The target is mitochondrial single-stranded DNA-binding protein: MFRRPVVQVLRQFVRHESEVASSLVLERSLNRVQLLGRVGQDPVMRQVEGKNPDTIFSLATNEMWRSGENETYQMGDVSQKTTWHRISVFRPGLRDVAYQYVKKGSRIYVEGKVDYGEYTDKNNVRRQATTIIADNIIFLSDQIKEKP

The starting binder is a 73-residue miniprotein: GEPEDYIVFFNVRDPNGARRYVVKYADDDDPPVVYRAENFEDLLDFLSQLAANSDDEFGDVIRRAIEVLLENQ

Modelled complex:
């Protein structure tokens, strides 16, 4: 009874993984973002020639923190930081729902992934355009126009 | 192809002012389904059943949504 050398078995595993990567099946990773906040302005539907359309809006999240120097002082020493997140919705069904129902002031939960895009501005300078590509939305504010 | 699966949740008011919960969801080739829950318990029962009948990834999305709903009713 003949056994294969360990080196041959290891070469098979390495080649198999390389072939899977070459066939566009990549190693698993995780890119997930969860945000809960308020919408800053009514959504815009964006259609750029040669690209899939998306619904775009801004979402504000607030954080409260106390100055490290005066943590034990008055409540008036609490700082607030507001962060604005750019949200894009590309999935056709969800895109249309977002366009129809997201409104300025809506309290929503968004789940999706972060995308770090780049563009060149009018002055030929590279800029980052970070967006959250939404895959799930929960409307926590009461909806005035209910159309399922 | 592109994933067509999505789920979205609404808090709505019926004509009598009572709060209702609506879920709208779709998978692949099927038309979107709308479920109107009678109350929050009914909503959670529906979502739990939907998550159990979905693949792992979509089921996880629904389970995370349940957590958010529970924290923000």
């Amino acid at each position: 009874m003949f056994r294969r050398p360990v080196v041959q078995v290891l070469r098979q595993f390495v080649r198999h993984e390389s072939e899977v990567a070459s066939s566009l099946v990549l190693e698993r990773s995780l890119n997930r973002v969860q945000l809960l906040g308020r919408v800053g302005q009514d959504p815009v539907m964006r259609q750029v020639e040669g690209k899939n359309p998306d619904t775009i809006f801004s979402l504000a999240t607030n954080e409260m923190w106390r100055s490290g120097e005066n943590e034990t002082y008055q409540m008036g020493d609490v700082s607030q930081k507001t962060t604005w997140h750019r949200i894009s919705v590309f999935r056709p069904g969800l895109r249309d729902v977002a366009y129809q129902y997201v409104k300025k002031g809506s309290r929503i939960y968004v789940e999706g992934k972060v995308d770090y895009g780049e563009y060149t501005d009018k002055n030929n300078v590279r800029r980052q355009a970070t967006t959250i590509i939404a895959d799930n939305i929960i409307f926590l504010s009461d909806q005035i126009k209910e159309k399922p | 192809g592109e994933p067509e699966d999505y789920i979205v949740f609404f808090n709505v008011r019926d004509p009598n002012g009572a709060r209702r919960y609506v879920v709208k969801y779709a998978d692949d080739d099927d038309p979107p389904v709308v479920y109107r829950a009678e109350n929050f318990e009914d909503l959670l029962d529906f979502l739990s059943q939907l998550a159990a009948n979905s693949d792992d990834e979509f089921g996880d999305v629904i389970r995370r949504a349940i957590e958010v709903l529970l924290e923000n009713q």

The site centers on the edge of a target strand, Asp135 to Phe139, which pairs with the binder's first strand through backbone hydrogen bonds. On one side lies a target helix bearing Gly93, Leu94, Val97 and Tyr101, with Arg91 just before it. On the other, the binder's second helix covers the target's Tyr109, Glu111 and Ile138.

Every structure here is computed, and every verdict on binding comes from a prediction, not a measurement. Each design edits the parent sequence, the best binder so far, and replaces it only if predicted to bind better. Residues numbered above 73 always belong to the target.

## Design 1

Is predicted binding enhanced by Tyr6Trp + Val8Ala? Yes, greatly, and this becomes the parent sequence. On the binder's first strand, Trp6 keeps tyrosine's contacts with Gly93 and Leu94 and also reaches Val97. Ala8 only grazes Leu94, Val97, Ile137 and Phe139, where valine was in full contact. A larger ring beside a smaller side chain may fit this hydrophobic patch better, though neither edit can be credited alone.

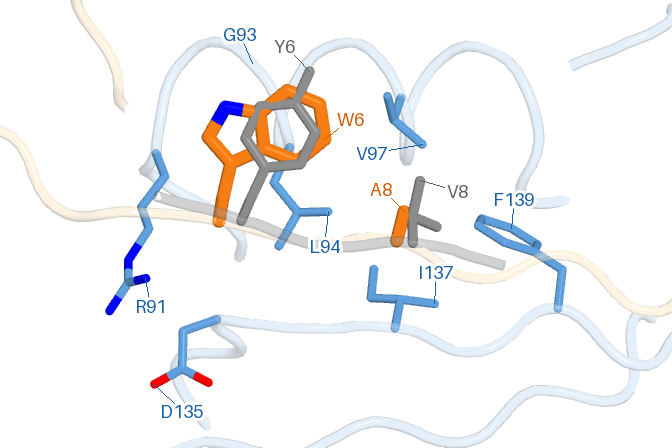
Tyr6Trp + Val8Ala near the target's Gly93, Leu94, Val97 and Phe139, with old side chains gray, new ones orange and target residues blue. Dashes in these pictures mark polar contacts in a single prediction; the description keeps to bonds found in a majority of the models.

## Design 2

Might Glu4Ala + Asp5Pro be expected to bind more poorly? Yes, poorer binding is expected. The backbone hydrogen bond to Arg91 passes from binder position 5 to Ala4 in the preceding loop. Proline may sit awkwardly at the start of the strand, and acidic groups disappear near an arginine, but the contacts do not settle the cause.

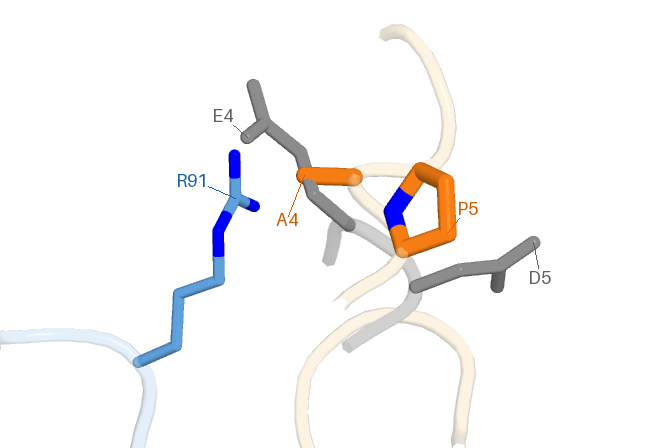
Glu4Ala + Asp5Pro beside the target's Arg91.

## Design 3

What is the call on Asn11Pro + Val22Ile: keep, cut or indifferent? Cut; predicted binding worsens. Proline has no backbone NH to donate, and binder position 11 loses its pairing with Phe139, although it bonds to Gln143. On the second strand, Ile22 meets Glu146 where valine met Pro148, and the binder moves. Interrupted strand pairing is a plausible cause.

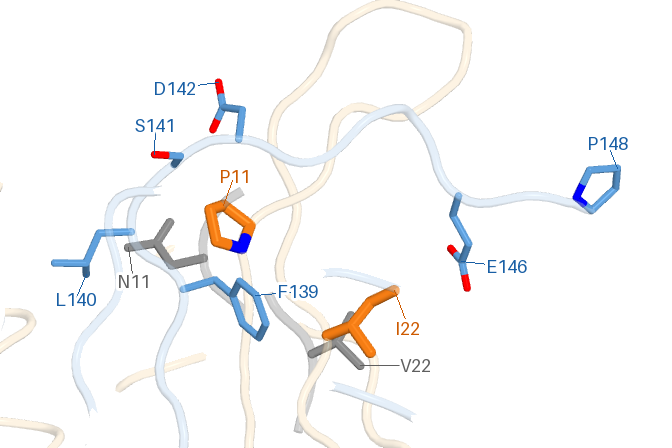
Asn11Pro + Val22Ile with the target's Phe139, Asp142, Glu146 and Pro148.

## Design 4

What happens to binding with Ile7Phe + Phe9Ile? It is predicted to go up, making this the new parent sequence. The binder's Phe7 retains the backbone pairing with Ile137 and adds both packing and a hydrogen bond with Asn136. Ile9, like the phenylalanine before it, pairs with Ile137 and Phe139 and lies against Ile138. The added contact may help, as may isoleucine's preference for strands.

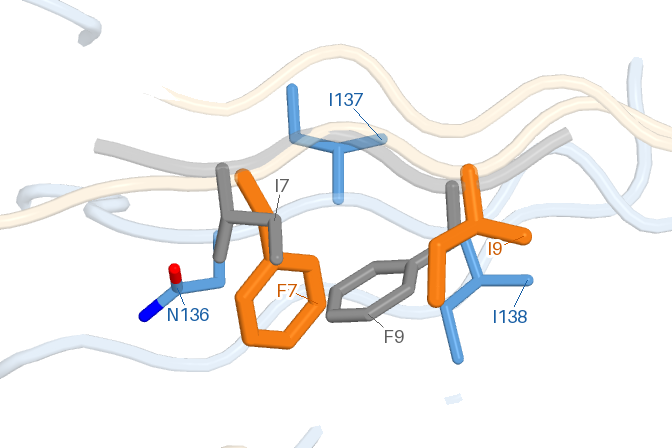
Ile7Phe + Phe9Ile along the target's Asn136, Ile137 and Ile138.

## Design 5

How does Ile9Met + Ala65Val look for binding? Very poor; predicted binding deteriorates sharply. Met9 keeps isoleucine's contacts, while Val65 on the second helix presses against Ile138, which alanine only brushed. The binder shifts, and its Asn11 loses the pairing with Phe139. Crowding around Ile138, or a more flexible side chain at position 9, could be responsible.

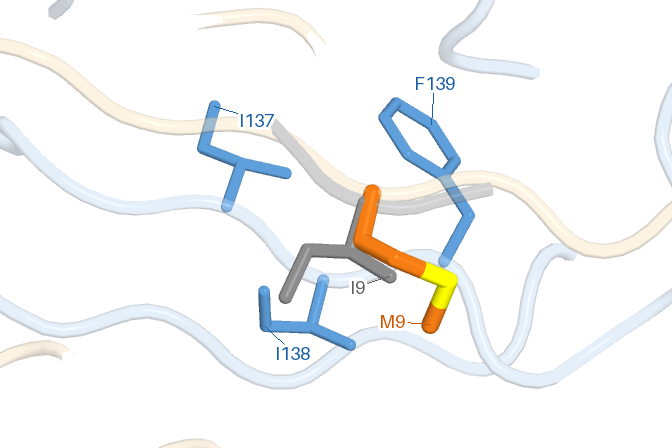
Ile9Met beside the target's Ile137, Ile138 and Phe139.

## Design 6

Is predicted binding enhanced by Glu4Tyr + Asp29Gly? No, it is essentially unaltered, so the parent sequence stays. Binder position 4 gives up its backbone hydrogen bond to Arg91, and position 29 its faint contact with Pro92. These loop contacts appear dispensable.

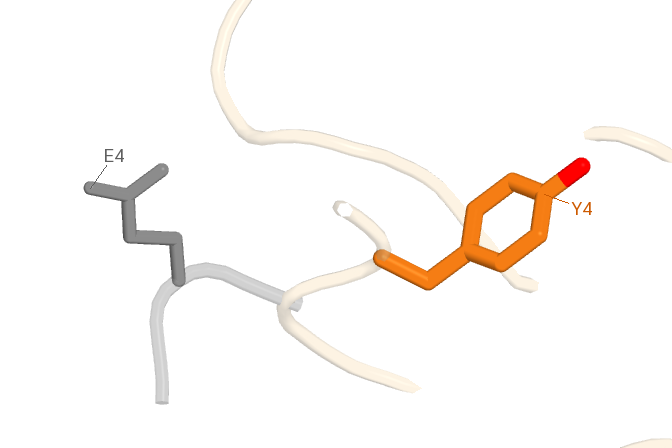
Glu4Tyr, with the old binder overlaid on the new pose and no target residue near enough to draw.

## Design 7

Might Asp28Asn + Val68Thr be expected to bind more poorly? No; binding should be similar, and the parent sequence stands. Binder loop position 28 still only skims Arg91. On the second helix, Thr68 rests against Tyr109 and Ile138 as valine did, and its nearly identical branched shape probably explains why the hydroxyl is tolerated.

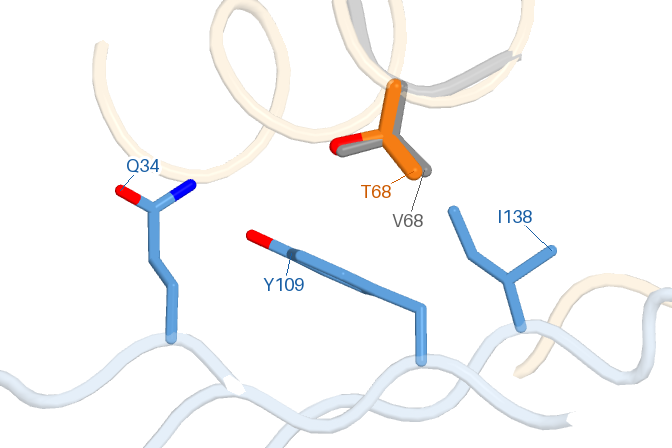
Val68Thr with the target's Gln34, Tyr109 and Ile138.

## Design 8

Is Phe7Met + Lys24Phe a keep, a cut or indifferent? Cut; predicted binding worsens greatly. Met7 pairs with the backbone of Asp135 and Ile137 but loses phenylalanine's hold on Asn136. On the second strand, Phe24 contacts Val97 where lysine contacted Pro148, and the binder changes position. Either removing a ring at 7 or introducing one at 24 could disturb the fit.

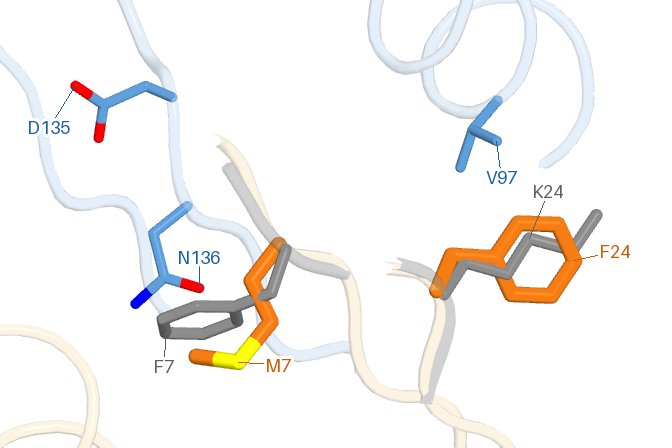
Phe7Met + Lys24Phe near the target's Val97, Asp135 and Asn136, with the old binder overlaid on the new pose.

## Design 9

What happens to binding with Asp5Glu + Lys24Val? It likely stays put, as does the parent sequence. Glu5 remains at the fringe of Arg91 and Asn136, and Val24 has no lasting target contact. The binder's Phe10, Val12 and Arg36 also let go of Pro148, while its Glu2 gains a salt bridge to the target's Arg32. Contact with Pro148 therefore seems optional.

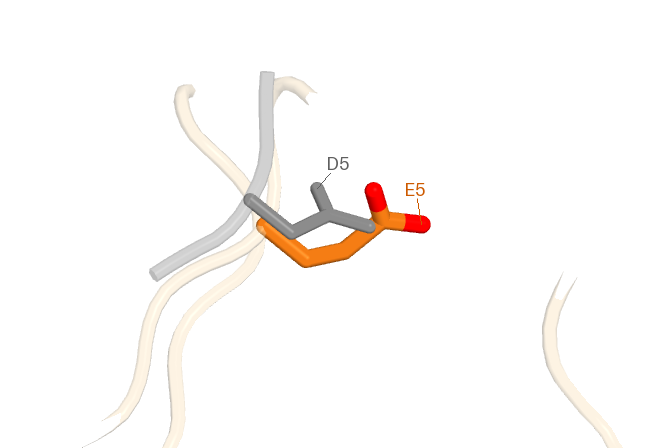
Asp5Glu, with no target residue near enough to draw.

## Design 10

How does Ala8Gly + Phe58Asn look for binding? Very poor, with a steep predicted decline. Gly8 loses alanine's light contacts with Leu94, Val97 and Phe139, Asn58 loses phenylalanine's slight touch on Asn136, and the binder is displaced. Glycine may loosen the strand, while a polar residue at 58 may unsettle the binder's second helix.

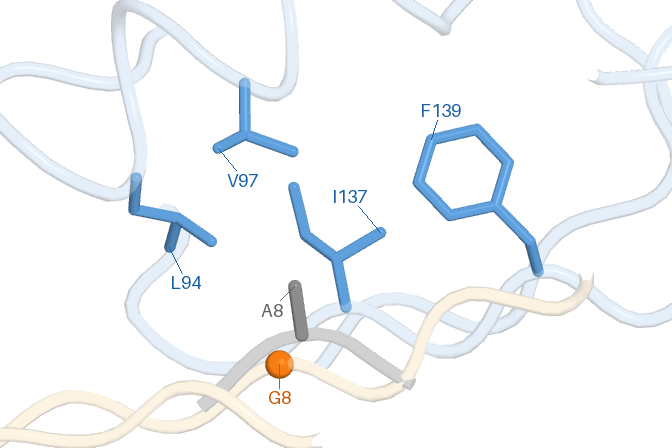
Ala8Gly facing the target's Leu94, Val97, Ile137 and Phe139.

## Design 11

Is predicted binding enhanced by Glu4Leu + Glu57Asp? No, it is essentially unaltered, and neither edit is kept. Leu4 drops the backbone hydrogen bond to Arg91, again without apparent cost. On the second helix, Asp57 just reaches the target's Arg28, where glutamate had no stable contact. Both positions seem peripheral.

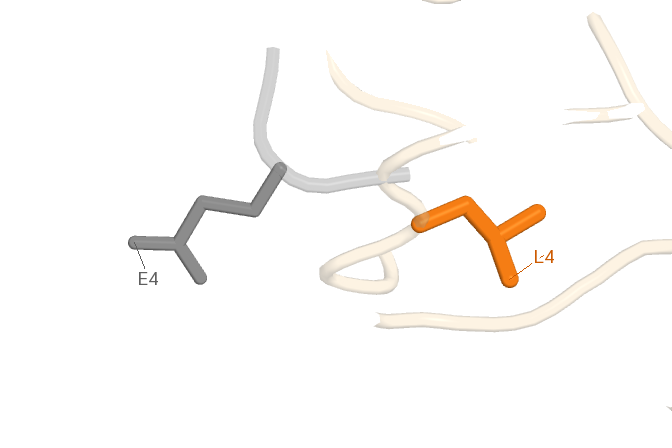
Glu4Leu, with the old binder overlaid on the new pose and the target too distant to draw.

## Design 12

Might Pro3Met + Phe7Leu be expected to bind more poorly? Yes, poorer binding is expected. Met3 loses proline's backbone hydrogen bond to Arg91. Leu7 still touches Asn136 but no longer hydrogen-bonds to it, pairing with Asp135 as Met7 did. The binder slides, and its Asn11 separates from Phe139. The resemblance to design 8 suggests that Phe7 helps align the strand.

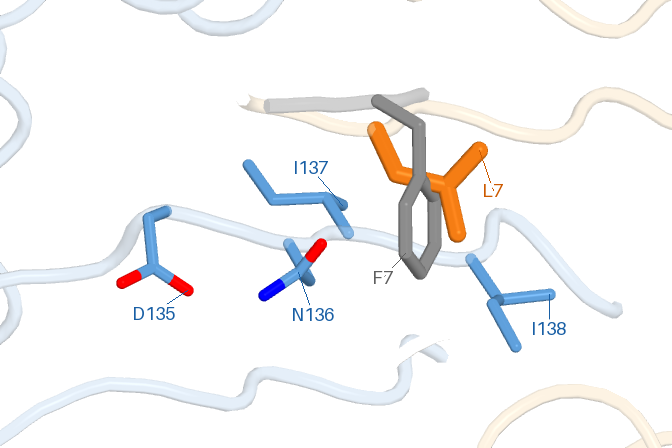
Phe7Leu beside the target's Asp135, Asn136, Ile137 and Ile138.

## Design 13

What is the call on Leu69Glu + Asn72Leu: keep, cut or indifferent? Cut; predicted binding falls heavily. On the second helix, Glu69 puts a charge against hydrophobic Ile138, where leucine was a natural match. Just beyond, Leu72 keeps contact with Leu140 and adds the target's Leu36, but cannot make asparagine's hydrogen bond to Arg107. Either mismatch could contribute.

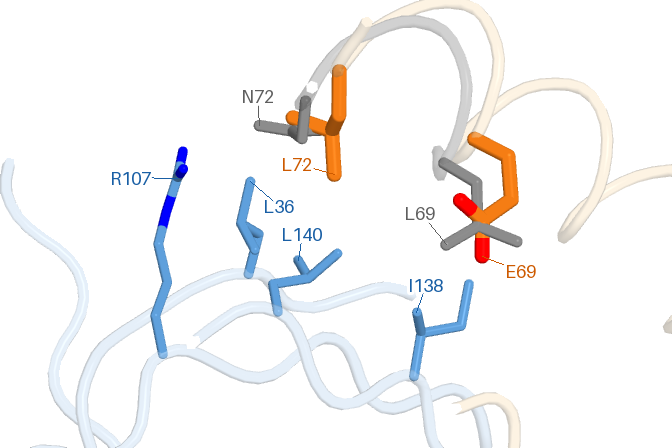
Leu69Glu + Asn72Leu among the target's Leu36, Arg107, Ile138 and Leu140.

## Design 14

What happens to binding with Ala8Pro + Val68Ile? It is predicted to drop sharply. The model cannot place the binder reliably, so new contacts cannot be read. Proline in the middle of the pairing strand is the likelier culprit on chemical grounds, although isoleucine also adds bulk where valine met Tyr109 and Ile138.

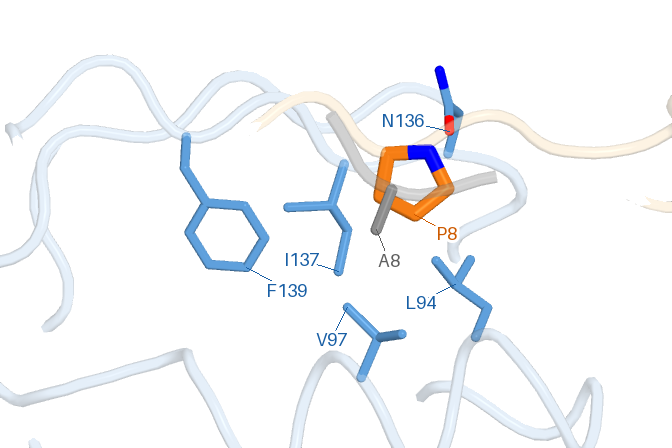
Ala8Pro near the target's Leu94, Val97, Ile137 and Phe139.

## Design 15

How does Phe10Leu + Val68Trp look for binding? Very poor; predicted binding deteriorates markedly. The binder's Phe10 spanned Val97, Tyr101, Phe139, Gln143 and Pro148, whereas Leu10 reaches only Tyr101 and Phe139. Trp68 keeps Tyr109 but trades Ile138 for the target's Leu36, and the binder's Asn11 unpairs from Phe139. Leucine may be too small for its place, tryptophan too large, or both.

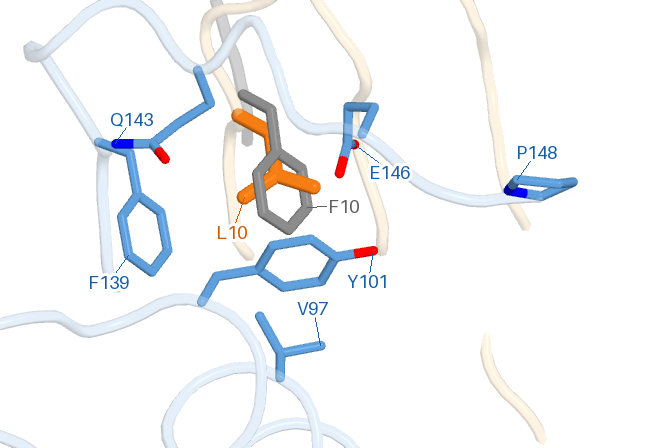
Phe10Leu with the target's Val97, Tyr101, Phe139 and Gln143.

## Design 16

Is predicted binding enhanced by Ala8Ser + Arg19Val? No, it is greatly diminished. Ser8 brings a hydroxyl to the hydrophobic patch around Leu94 and Val97 and no longer reaches Phe139. On the second strand, Val19 forfeits arginine's salt bridge to Asp142. The binder's Asn11 also loses its pairing with Phe139. Misplaced polarity and the missing charge are both plausible causes.

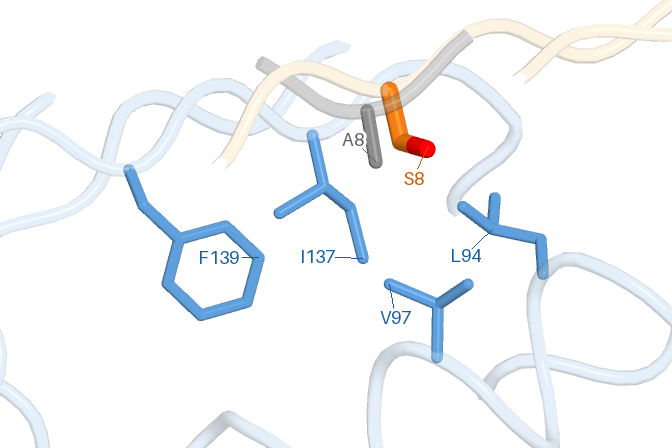
Ala8Ser facing the target's Leu94, Val97, Ile137 and Phe139.

## Design 17

Might Asp28Leu + Asn72Asp be expected to bind more poorly? No; binding should be similar, leaving the parent sequence in place. Leu28 stays marginal to Arg91, as aspartate was. Asp72 still lies against Leu140 and replaces the hydrogen bond to Arg107 with a salt bridge, so either polar partner seems to suit that arginine.

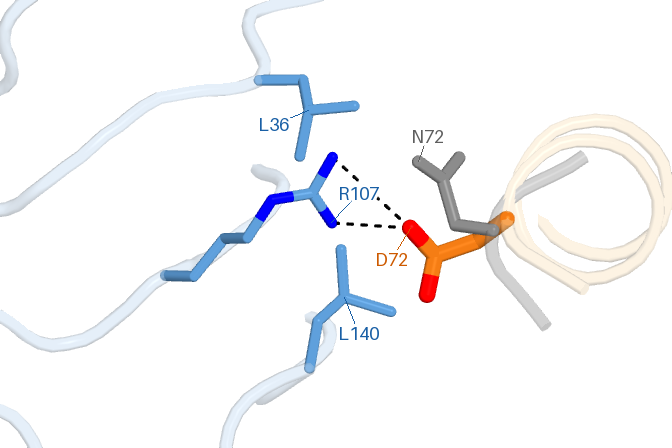
Asn72Asp with the target's Leu36, Arg107 and Leu140.

## Design 18

Is Ala8Leu + Ile9Met a keep, a cut or indifferent? Cut; predicted binding is far worse, and no dependable bound arrangement emerges. Leucine may overfill the space that alanine occupied beside Leu94, Val97 and Phe139. However, Met9, which replaces the isoleucine against Ile138, also appeared in the much weaker design 5, so size at position 8 cannot take all the blame.

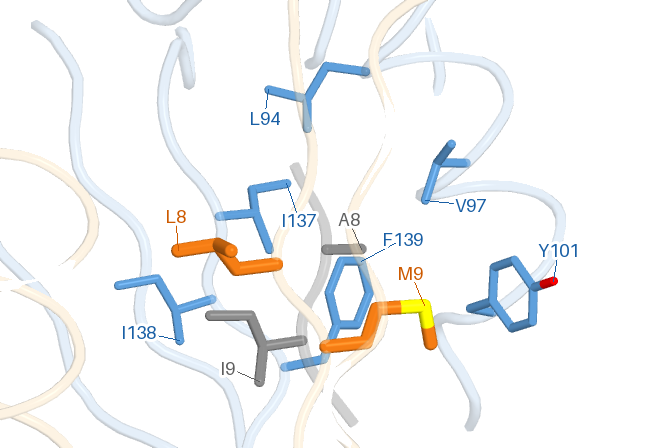
Ala8Leu + Ile9Met near the target's Leu94, Val97, Ile138 and Phe139.

## What the target wants

The best binder is design 4, carrying Tyr6Trp + Ile7Phe + Val8Ala + Phe9Ile: GEPEDWFAIFNVRDPNGARRYVVKYADDDDPPVVYRAENFEDLLDFLSQLAANSDDEFGDVIRRAIEVLLENQ

Its interface is modelled with confidence, and it is predicted to bind far better than the starting design.

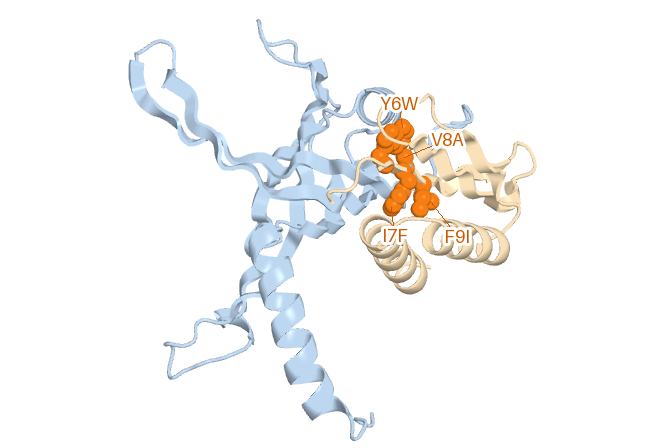
The final complex, with the target pale blue, the binder pale orange and side chains that differ from the start as orange spheres.

The predictions favor a binder strand that pairs continuously with the target's Ile137 to Phe139, through binder positions 7, 9 and 11. Toward the target helix, they favor large aromatics at 6 and 10, tryptophan and phenylalanine, flanking a small, nonpolar alanine at 8. On the strand's other face, they favor phenylalanine at 7 against Asn136 and isoleucine at 9 against Ile138. Because the edits came in pairs, these preferences remain inferences.

Around that core, the favored binder has a compact valine or threonine at 68, hydrophobic leucine at 69, asparagine or aspartate at 72 for Arg107, and arginines at 13 and 19 for Asp142. Binder positions 4, 28, 29 and 57 appear forgiving.

The predictions argue against proline in the pairing strand, glycine, serine or leucine at 8, methionine at 7 or 9, and extra bulk or charge against the target's Ile138.